# Substitutions at a nanobody interface with MoaD

Target, bacterial molybdenum cofactor biosynthesis protein MoaD: MPIDLKCYATLAPLTPGNAGEFPIVDGETVLELAARLAIPHEEIKIVFVNGVTVELDHVLHDGDRVGIFPPVGGG

Starting nanobody (VHH): EVQLVESGGGLVQPGGSLRLSCAASGFTVKYSEHSWVRQAPGKGLEWIGEIDVDGSPEFNPSLKSLVTISRDNSKNTLYLQMNSLRAEDTATYYCTAEVADEYDPDVGLLQWGQGTTVTVSS

In silico complex, binder last:
Amino acid sequence: MPIDLKCYATLAPLTPGNAGEFPIVDGETVLELAARLAIPHEEIKIVFVNGVTVELDHVLHDGDRVGIFPPVGGG
Amino acid sequence: EVQLVESGGGLVQPGGSLRLSCAASGFTVKYSEHSWVRQAPGKGLEWIGEIDVDGSPEFNPSLKSLVTISRDNSKNTLYLQMNSLRAEDTATYYCTAEVADEYDPDVGLLQWGQGTTVTVSS
């Protein structure tokens, strides 16, 4: 199974149309996924995989729920 | 100005319940997506759940039976209800919002509150 991907806030426009069943490459890291999504690494503040914070070198697996949050904006 | 202020934290006994509030100002919670996130002392952040604009909640599966997220549009406030609290639920709890940018309303800016601390201790 692919991953369930959600990009938040300023990153939401970079969310692909098939994000709910987004295919990954075997052994793909969070950083590599972000590159395919055209998300610069400096625009990534927090990544949750299955509700737990991970580092950018974390390897993704089919069935993961991935949330990508940007730095705080506004106020 | 946009602001989120969490409240309702404090000391609670194991097995207890607690409702946290997140009062919003400078924007209307009805039209925003919101998340709750927590950080236990010395630990990384943990996503608790979220509620989207249509009021549909989604929860971290490991916490789903213990938490409820709701929104009261008339009070412009988000809530996190926690039940059956355990020592490992001791954390600072934050709410977030995706608030439309003043200059480009198609852009959602991520706002965080300052957090409210919950201590679960016998």
């Amino acid at each position: 199974m692919p991953i369930d991907l959600k990009c938040y806030a300023t990153l939401a426009p970079l969310t692909p149309g098939n994000a709910g069943e987004f295919p990954i490459v075997d052994g793909e890291t969070v950083l590599e996924l972000a590159a395919r999504l055209a998300i610069p690494h400096e625009e990534i503040k927090i990544v949750f995989v299955n509700g737990v914070t991970v580092e950018l070198d974390h390897v993704l697996h089919d069935g993961d729920r991935v949330g990508i949050f940007p730095p705080v904006g506004g106020g | 100005e946009v602001q989120l202020v969490e409240s309702g934290g404090g000391l609670v006994q194991p097995g207890g319940s607690l409702r946290l509030s997140c009062a919003a100002s400078g924007f209307t919670v009805k039209y925003s997506e919101h998340s709750w996130v927590r950080q236990a002392p010395g630990k990384g952040l943990e996503w608790i759940g979220e509620i989207d604009v249509d009021g549909s909640p989604e929860f971290n599966p490991s916490l789903k039976s213990l938490v409820t997220i709701s929104r009261d549009n008339s009070k412009n406030t988000l809530y996190l209800q926690m039940n059956s609290l355990r020592a490992e639920d001791t954390a600072t709890y934050y709410c977030t919002a995706e608030v439309a940018d003043e200059y480009d309303p198609d852009v959602g800016l991520l706002q965080w509150g300052q957090g409210t601390t919950v201590t679960v201790s016998s």

The site on MoaD combines strands that carry hydrophobic residues (Y8, I46, F48, F69) and charged ones (D4, K6, R65) with loops at A9–T10, N50–T53 and P70–G74. Numbering is sequential along each chain and follows no antibody scheme.

All structures and outcomes here are computed, not measured, and are judged at the predicted interface. Each mutant is built from the incumbent, the best nanobody so far, and compared with it.

## CDR3 and the target loops

L109Y replaces a leucine that rests against target G73. In this mutant, the binder's predicted hold on the target is far weaker. No reliable binding pose emerges, possibly because the aromatic ring is too bulky here.

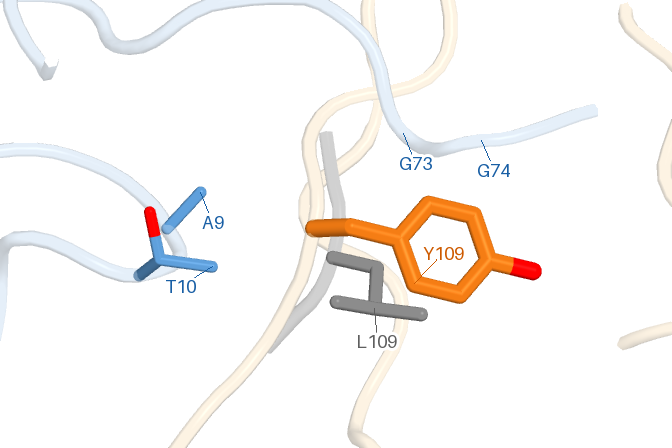
L109Y near target A9, T10, G73 and G74, with the old side chain gray, the new one orange and target residues blue. Here and below, any dashes link polar atoms that lie close in one sampled model; only those that persist from model to model count as bonds in the text.

L110I alters a leucine that contacts target F69 and P70 and shares a backbone hydrogen bond with G73. Judged against the incumbent, the modelled hold is far looser. The binder cannot be placed with confidence. Since isoleucine keeps the size and hydrophobicity, side-chain shape probably matters.

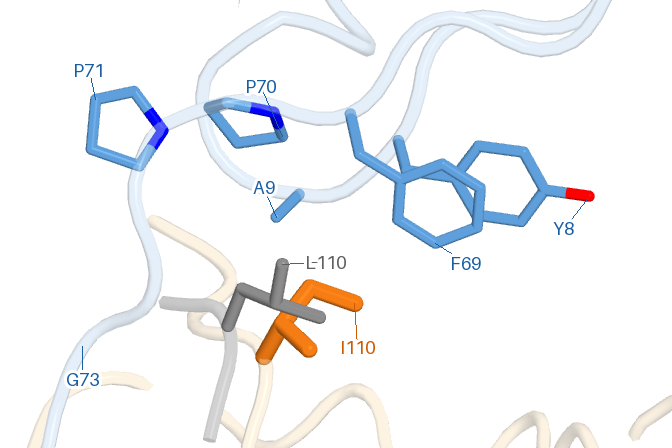
L110I near target F69, P70 and G73.

E98F with L110E changes the same leucine along with a glutamate that lies against target Y8 and A9 and hydrogen-bonds to the A9 backbone. Predicted binding deteriorates sharply, leaving no dependable pose. A lost hydrogen bond or a charge in a nonpolar spot could each be responsible.

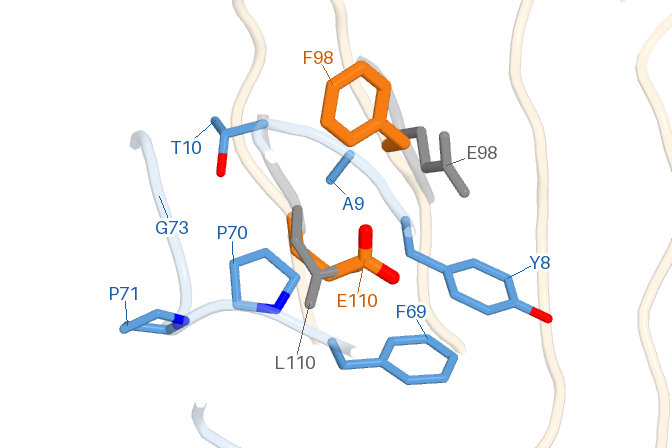
E98F and L110E, laid onto the earlier design's pose, near target Y8, A9, F69 and P70.

## CDR2 and the charged patch

E58K reverses the charge of a glutamate that forms a salt bridge with target R65 but also sits near the acidic D4. The mutant's predicted hold is weaker. K58 now puts a positive charge beside R65, suggesting that the bridge outweighs any repulsion from D4.

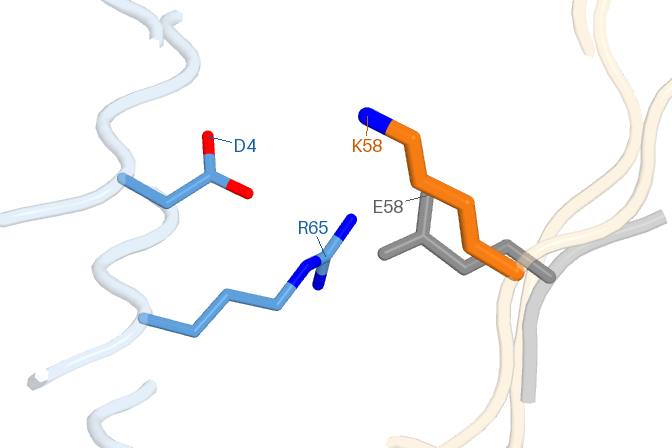
E58K near target D4 and R65.

## CDR3 around target A9 and P70

E98I with G108W replaces the glutamate at target Y8 and A9 and a glycine whose backbone hydrogen-bonds to that of T10. Against the incumbent, the computed hold is much looser. The pose is uncertain, and the effects of the two substitutions cannot be separated.

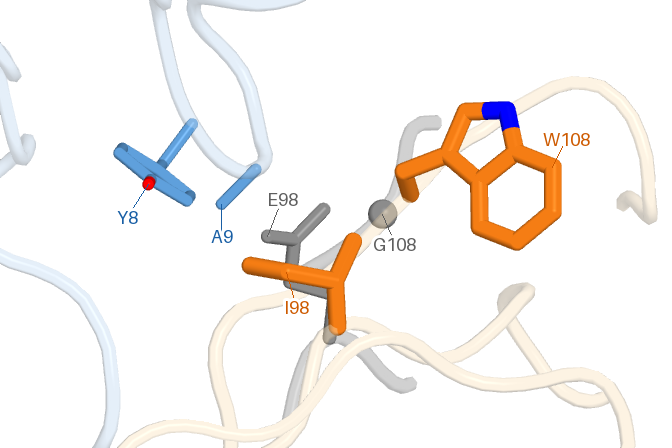
E98I and G108W near target Y8 and A9.

L110G removes the side chain that meets target F69 and P70. Predicted binding deteriorates greatly, and no credible complex results. Glycine probably gives up needed packing and may also loosen the loop.

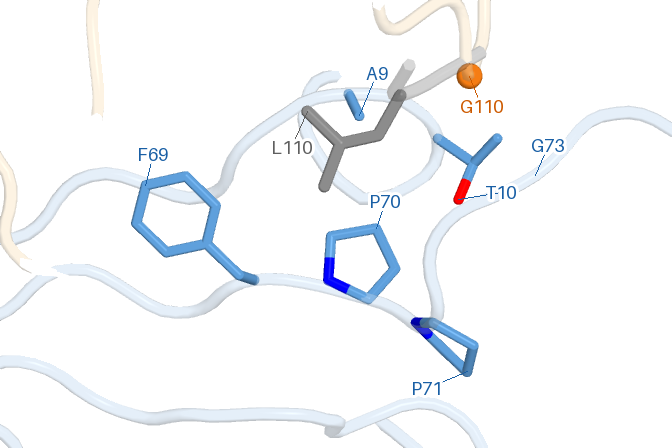
L110G near target F69, P70 and G73.

## CDR1 and CDR3 along target K6 to T10

E33L exchanges a CDR1 glutamate, salt-bridged to target K6, for leucine. In this mutant, the predicted hold is stronger. L33 lies against target Y8, while binder D52 takes up a salt bridge with K6. The gain plausibly comes from adding nonpolar contact while keeping the lysine paired. The E33L mutant becomes the incumbent.

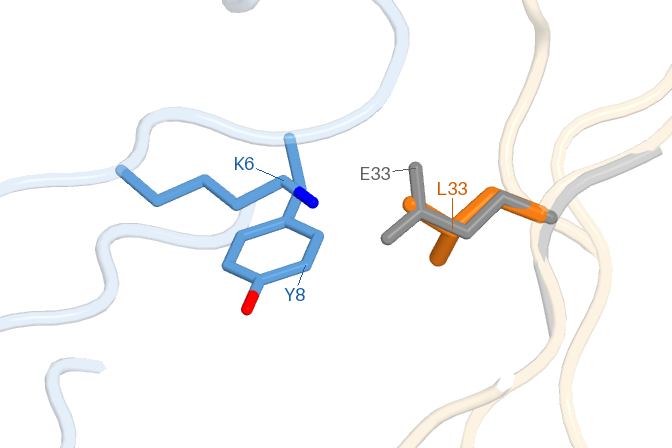
E33L near target K6 and Y8.

V107T introduces a hydroxyl at a CDR3 position that only grazes target T10. The modelled hold is neither clearly firmer nor looser. Threonine makes the same marginal contact, consistent with a peripheral position, and V107 stays.

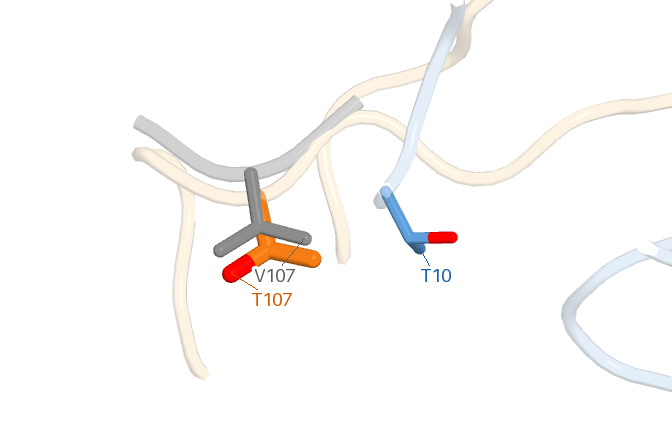
V107T near target T10.

S35D replaces a CDR1 serine that scarcely reaches target Y8 and F69. Relative to the incumbent, predicted binding deteriorates. D35 contacts F69, and the bridge from binder D52 to target K6 is lost. A carboxylate beside an aromatic ring may pay an uncompensated price for shedding water.

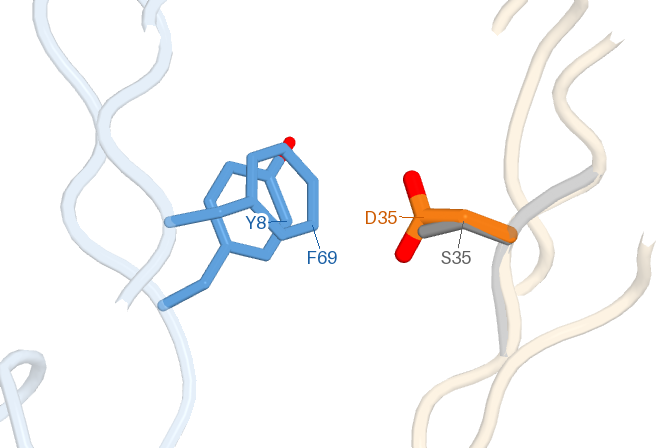
S35D near target Y8 and F69.

E98W changes only the CDR3 glutamate that touches target Y8 and bonds to the A9 backbone. The mutant's predicted hold is far weaker. There is no trustworthy pose to inspect, but tryptophan cannot accept that hydrogen bond and may crowd the site.

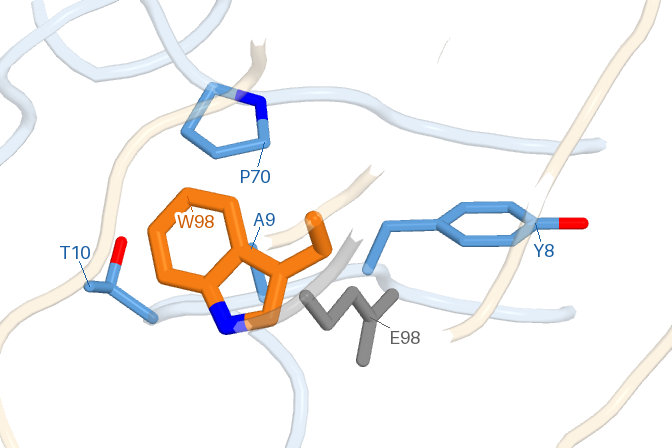
E98W near target Y8, A9, T10 and P70.

S35N puts a neutral amide in place of the serine at the fringe of target Y8 and F69. Judged against the incumbent, the computed hold is firmer. Like aspartate, asparagine meets F69, and binder D52 again loses its bridge to target K6. The contrast suggests that filling this space helps when the group is polar but uncharged. S35N is carried forward with E33L.

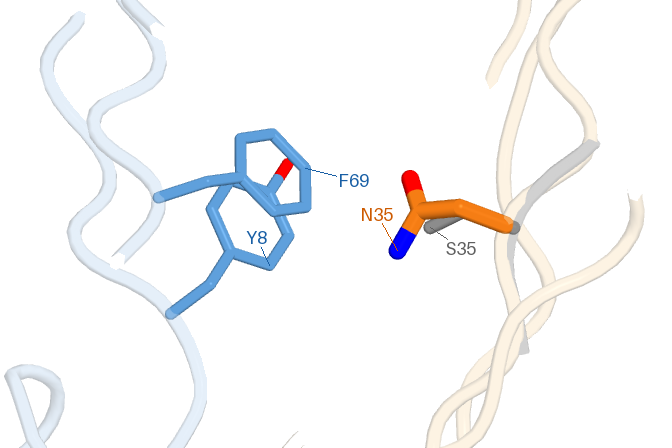
S35N near target Y8 and F69.

## CDR2 acids and the target's C-terminal tail

E50K replaces a glutamate that contacts target K6 and Y8, forms salt bridges with K6 and R65, and hydrogen-bonds to Y8. Predicted binding deteriorates severely. The binder finds no assured position, probably because lysine repels both basic partners.

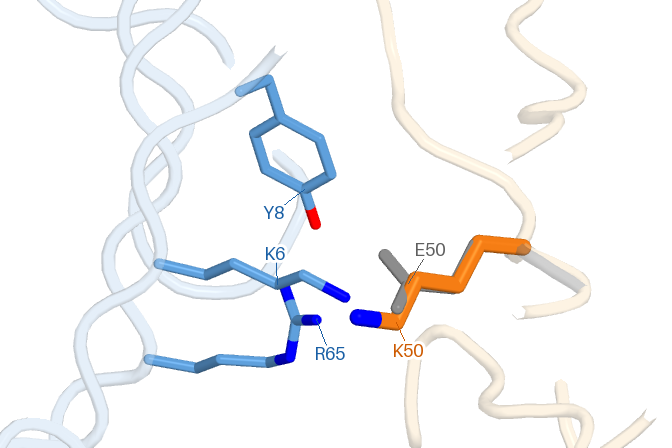
E50K, laid onto the earlier design's pose, near target K6, Y8 and R65.

D52Y with L110D alters an aspartate that now only brushes target K6, together with the leucine on F69 and P70. The mutant's expected hold is much weaker, and its pose is unreliable. Earlier results at position 110 make L110D a likely cause, although D52Y is not tested alone.

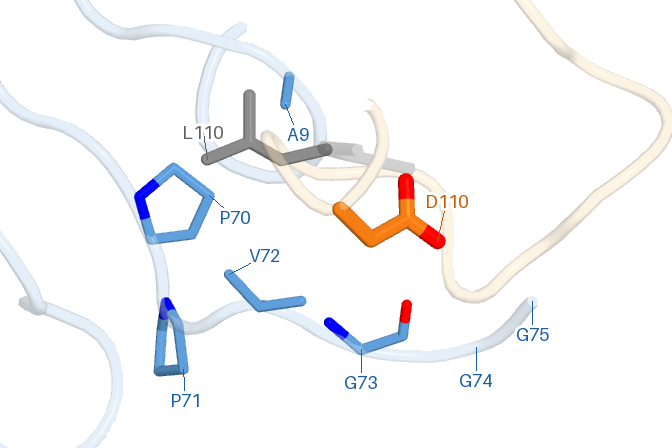
L110D near target A9 and P70 to G75.

L109N makes the residue resting on target G73 polar. The modelled hold is about as firm as the incumbent's. N109 only skims target A9 and T10, so the G73 contact seems dispensable, and L109Y more likely suffers from its ring than from the loss of leucine. L109 is retained.

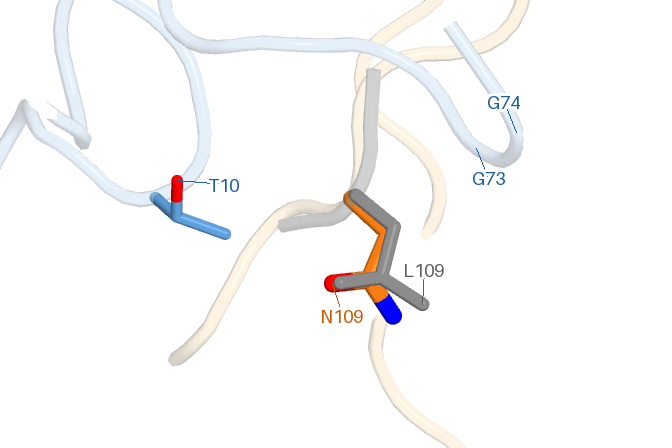
L109N near target T10, G73 and G74.

E58D with Q111Y shortens the acid paired with target R65 and replaces a CDR3 glutamine that, in the incumbent, hardly meets G73. Predicted binding is essentially unchanged. D58 keeps the bridge while avoiding target D4, and Y111 lies against G74. Target R65 gains a hydrogen bond to the backbone of binder F59 but loses its bridge to binder E50. These changes may cancel, and neither substitution is kept.

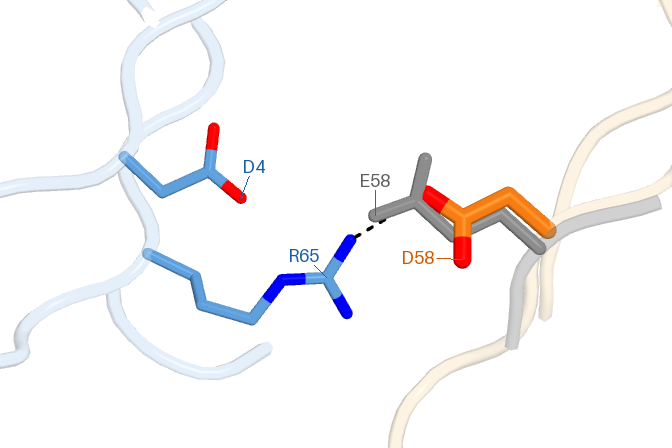
E58D near target D4 and R65.

## The CDRs around target Y8

N35L replaces the asparagine on target F69 with a nonpolar residue. In this mutant, the predicted hold is far weaker. L35 touches both Y8 and F69, and the bridge from binder D52 to target K6 returns. However, binder V37 leaves target F48, L109 leaves G73, and L110 loses its backbone bond to G73. The bulkier leucine appears to fit at its neighbours' expense.

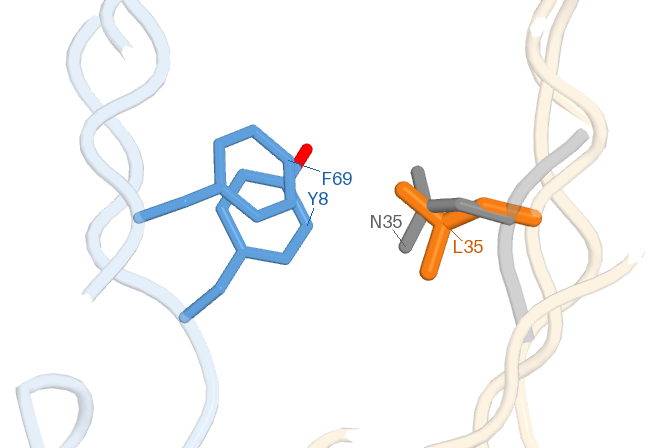
N35L near target Y8 and F69.

E50K with G108Q changes the glutamate bridging target K6 and R65 and the glycine bonded to the T10 backbone. Against the incumbent, the computed hold is far looser, with no dependable pose. E50K alone has the same outcome, so this says little about glutamine.

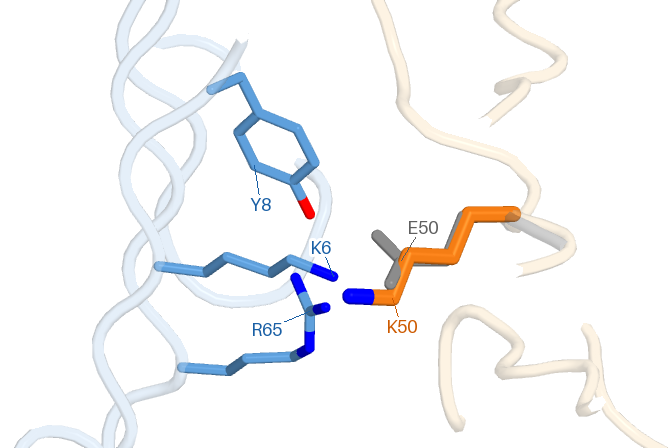
E50K in the double mutant, laid onto the earlier design's pose, near target K6, Y8 and R65.

E98D with G108L shortens the acid at target Y8 and A9 and adds a side chain to the glycine paired with T10. Relative to the incumbent, predicted binding improves. D98 gives up Y8 but keeps its contact and hydrogen bond with A9, while L108 preserves the T10 backbone bond and also meets A9. Elsewhere, binder D52 regains its bridge to target K6, and binder E58 settles against R65. The shorter acid may leave room for leucine, but neither substitution can be credited alone. Both are kept.

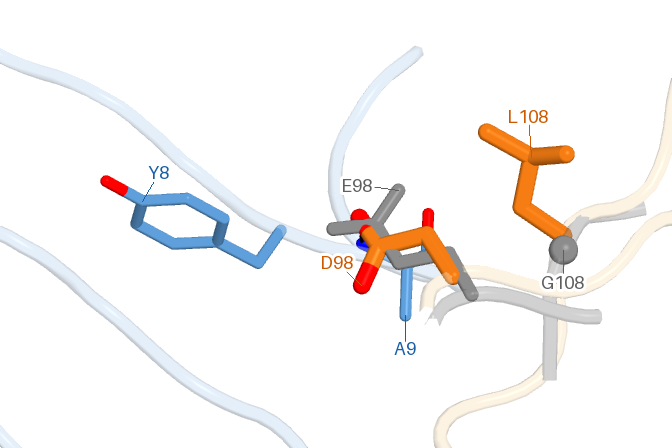
E98D and G108L near target Y8 and A9.

## The whole interface

The best design overall carries E33L, S35N, E98D and G108L. Its interface is confidently modelled, and its predicted binding is far better than that of the starting nanobody.

Final sequence: EVQLVESGGGLVQPGGSLRLSCAASGFTVKYSLHNWVRQAPGKGLEWIGEIDVDGSPEFNPSLKSLVTISRDNSKNTLYLQMNSLRAEDTATYYCTADVADEYDPDVLLLQWGQGTTVTVSS

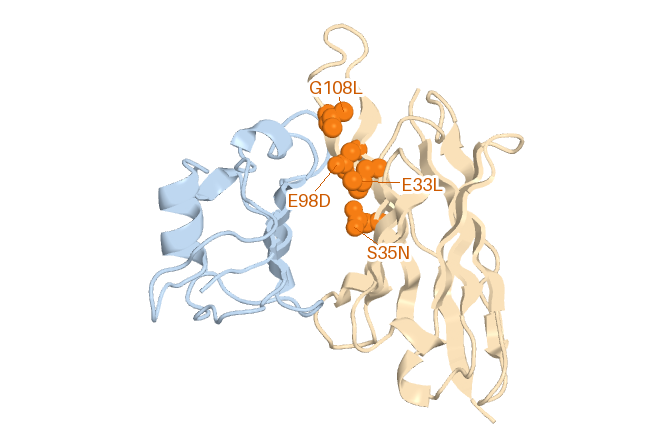
The final complex, with the target pale blue, the binder pale orange and side chains that differ from the start as orange spheres.

The predictions favor a binder that covers MoaD's nonpolar surface and pairs its basic residues with acids. Framework residues V37, L45, W47 and W112 together cover target I46, F48 and V72, although no mutant tests them. In CDR3, leucine at 110, against target F69 and P70, is preferred over every replacement tried. An acid at 98 that bonds to the target A9 backbone is also favored, best as aspartate combined with leucine at 108. In CDR1, the preference is for leucine at 33 against target Y8 and a small neutral amide at 35 against F69. In CDR2, it is for acids at 50, facing target K6 and R65, and at 58, facing R65.

The predictions disfavor lysine at binder positions 50 and 58, aspartate or leucine at 35, and large aromatic rings at 98 or 109. Threonine at 107 and asparagine at 109 are tolerated but bring no expected gain.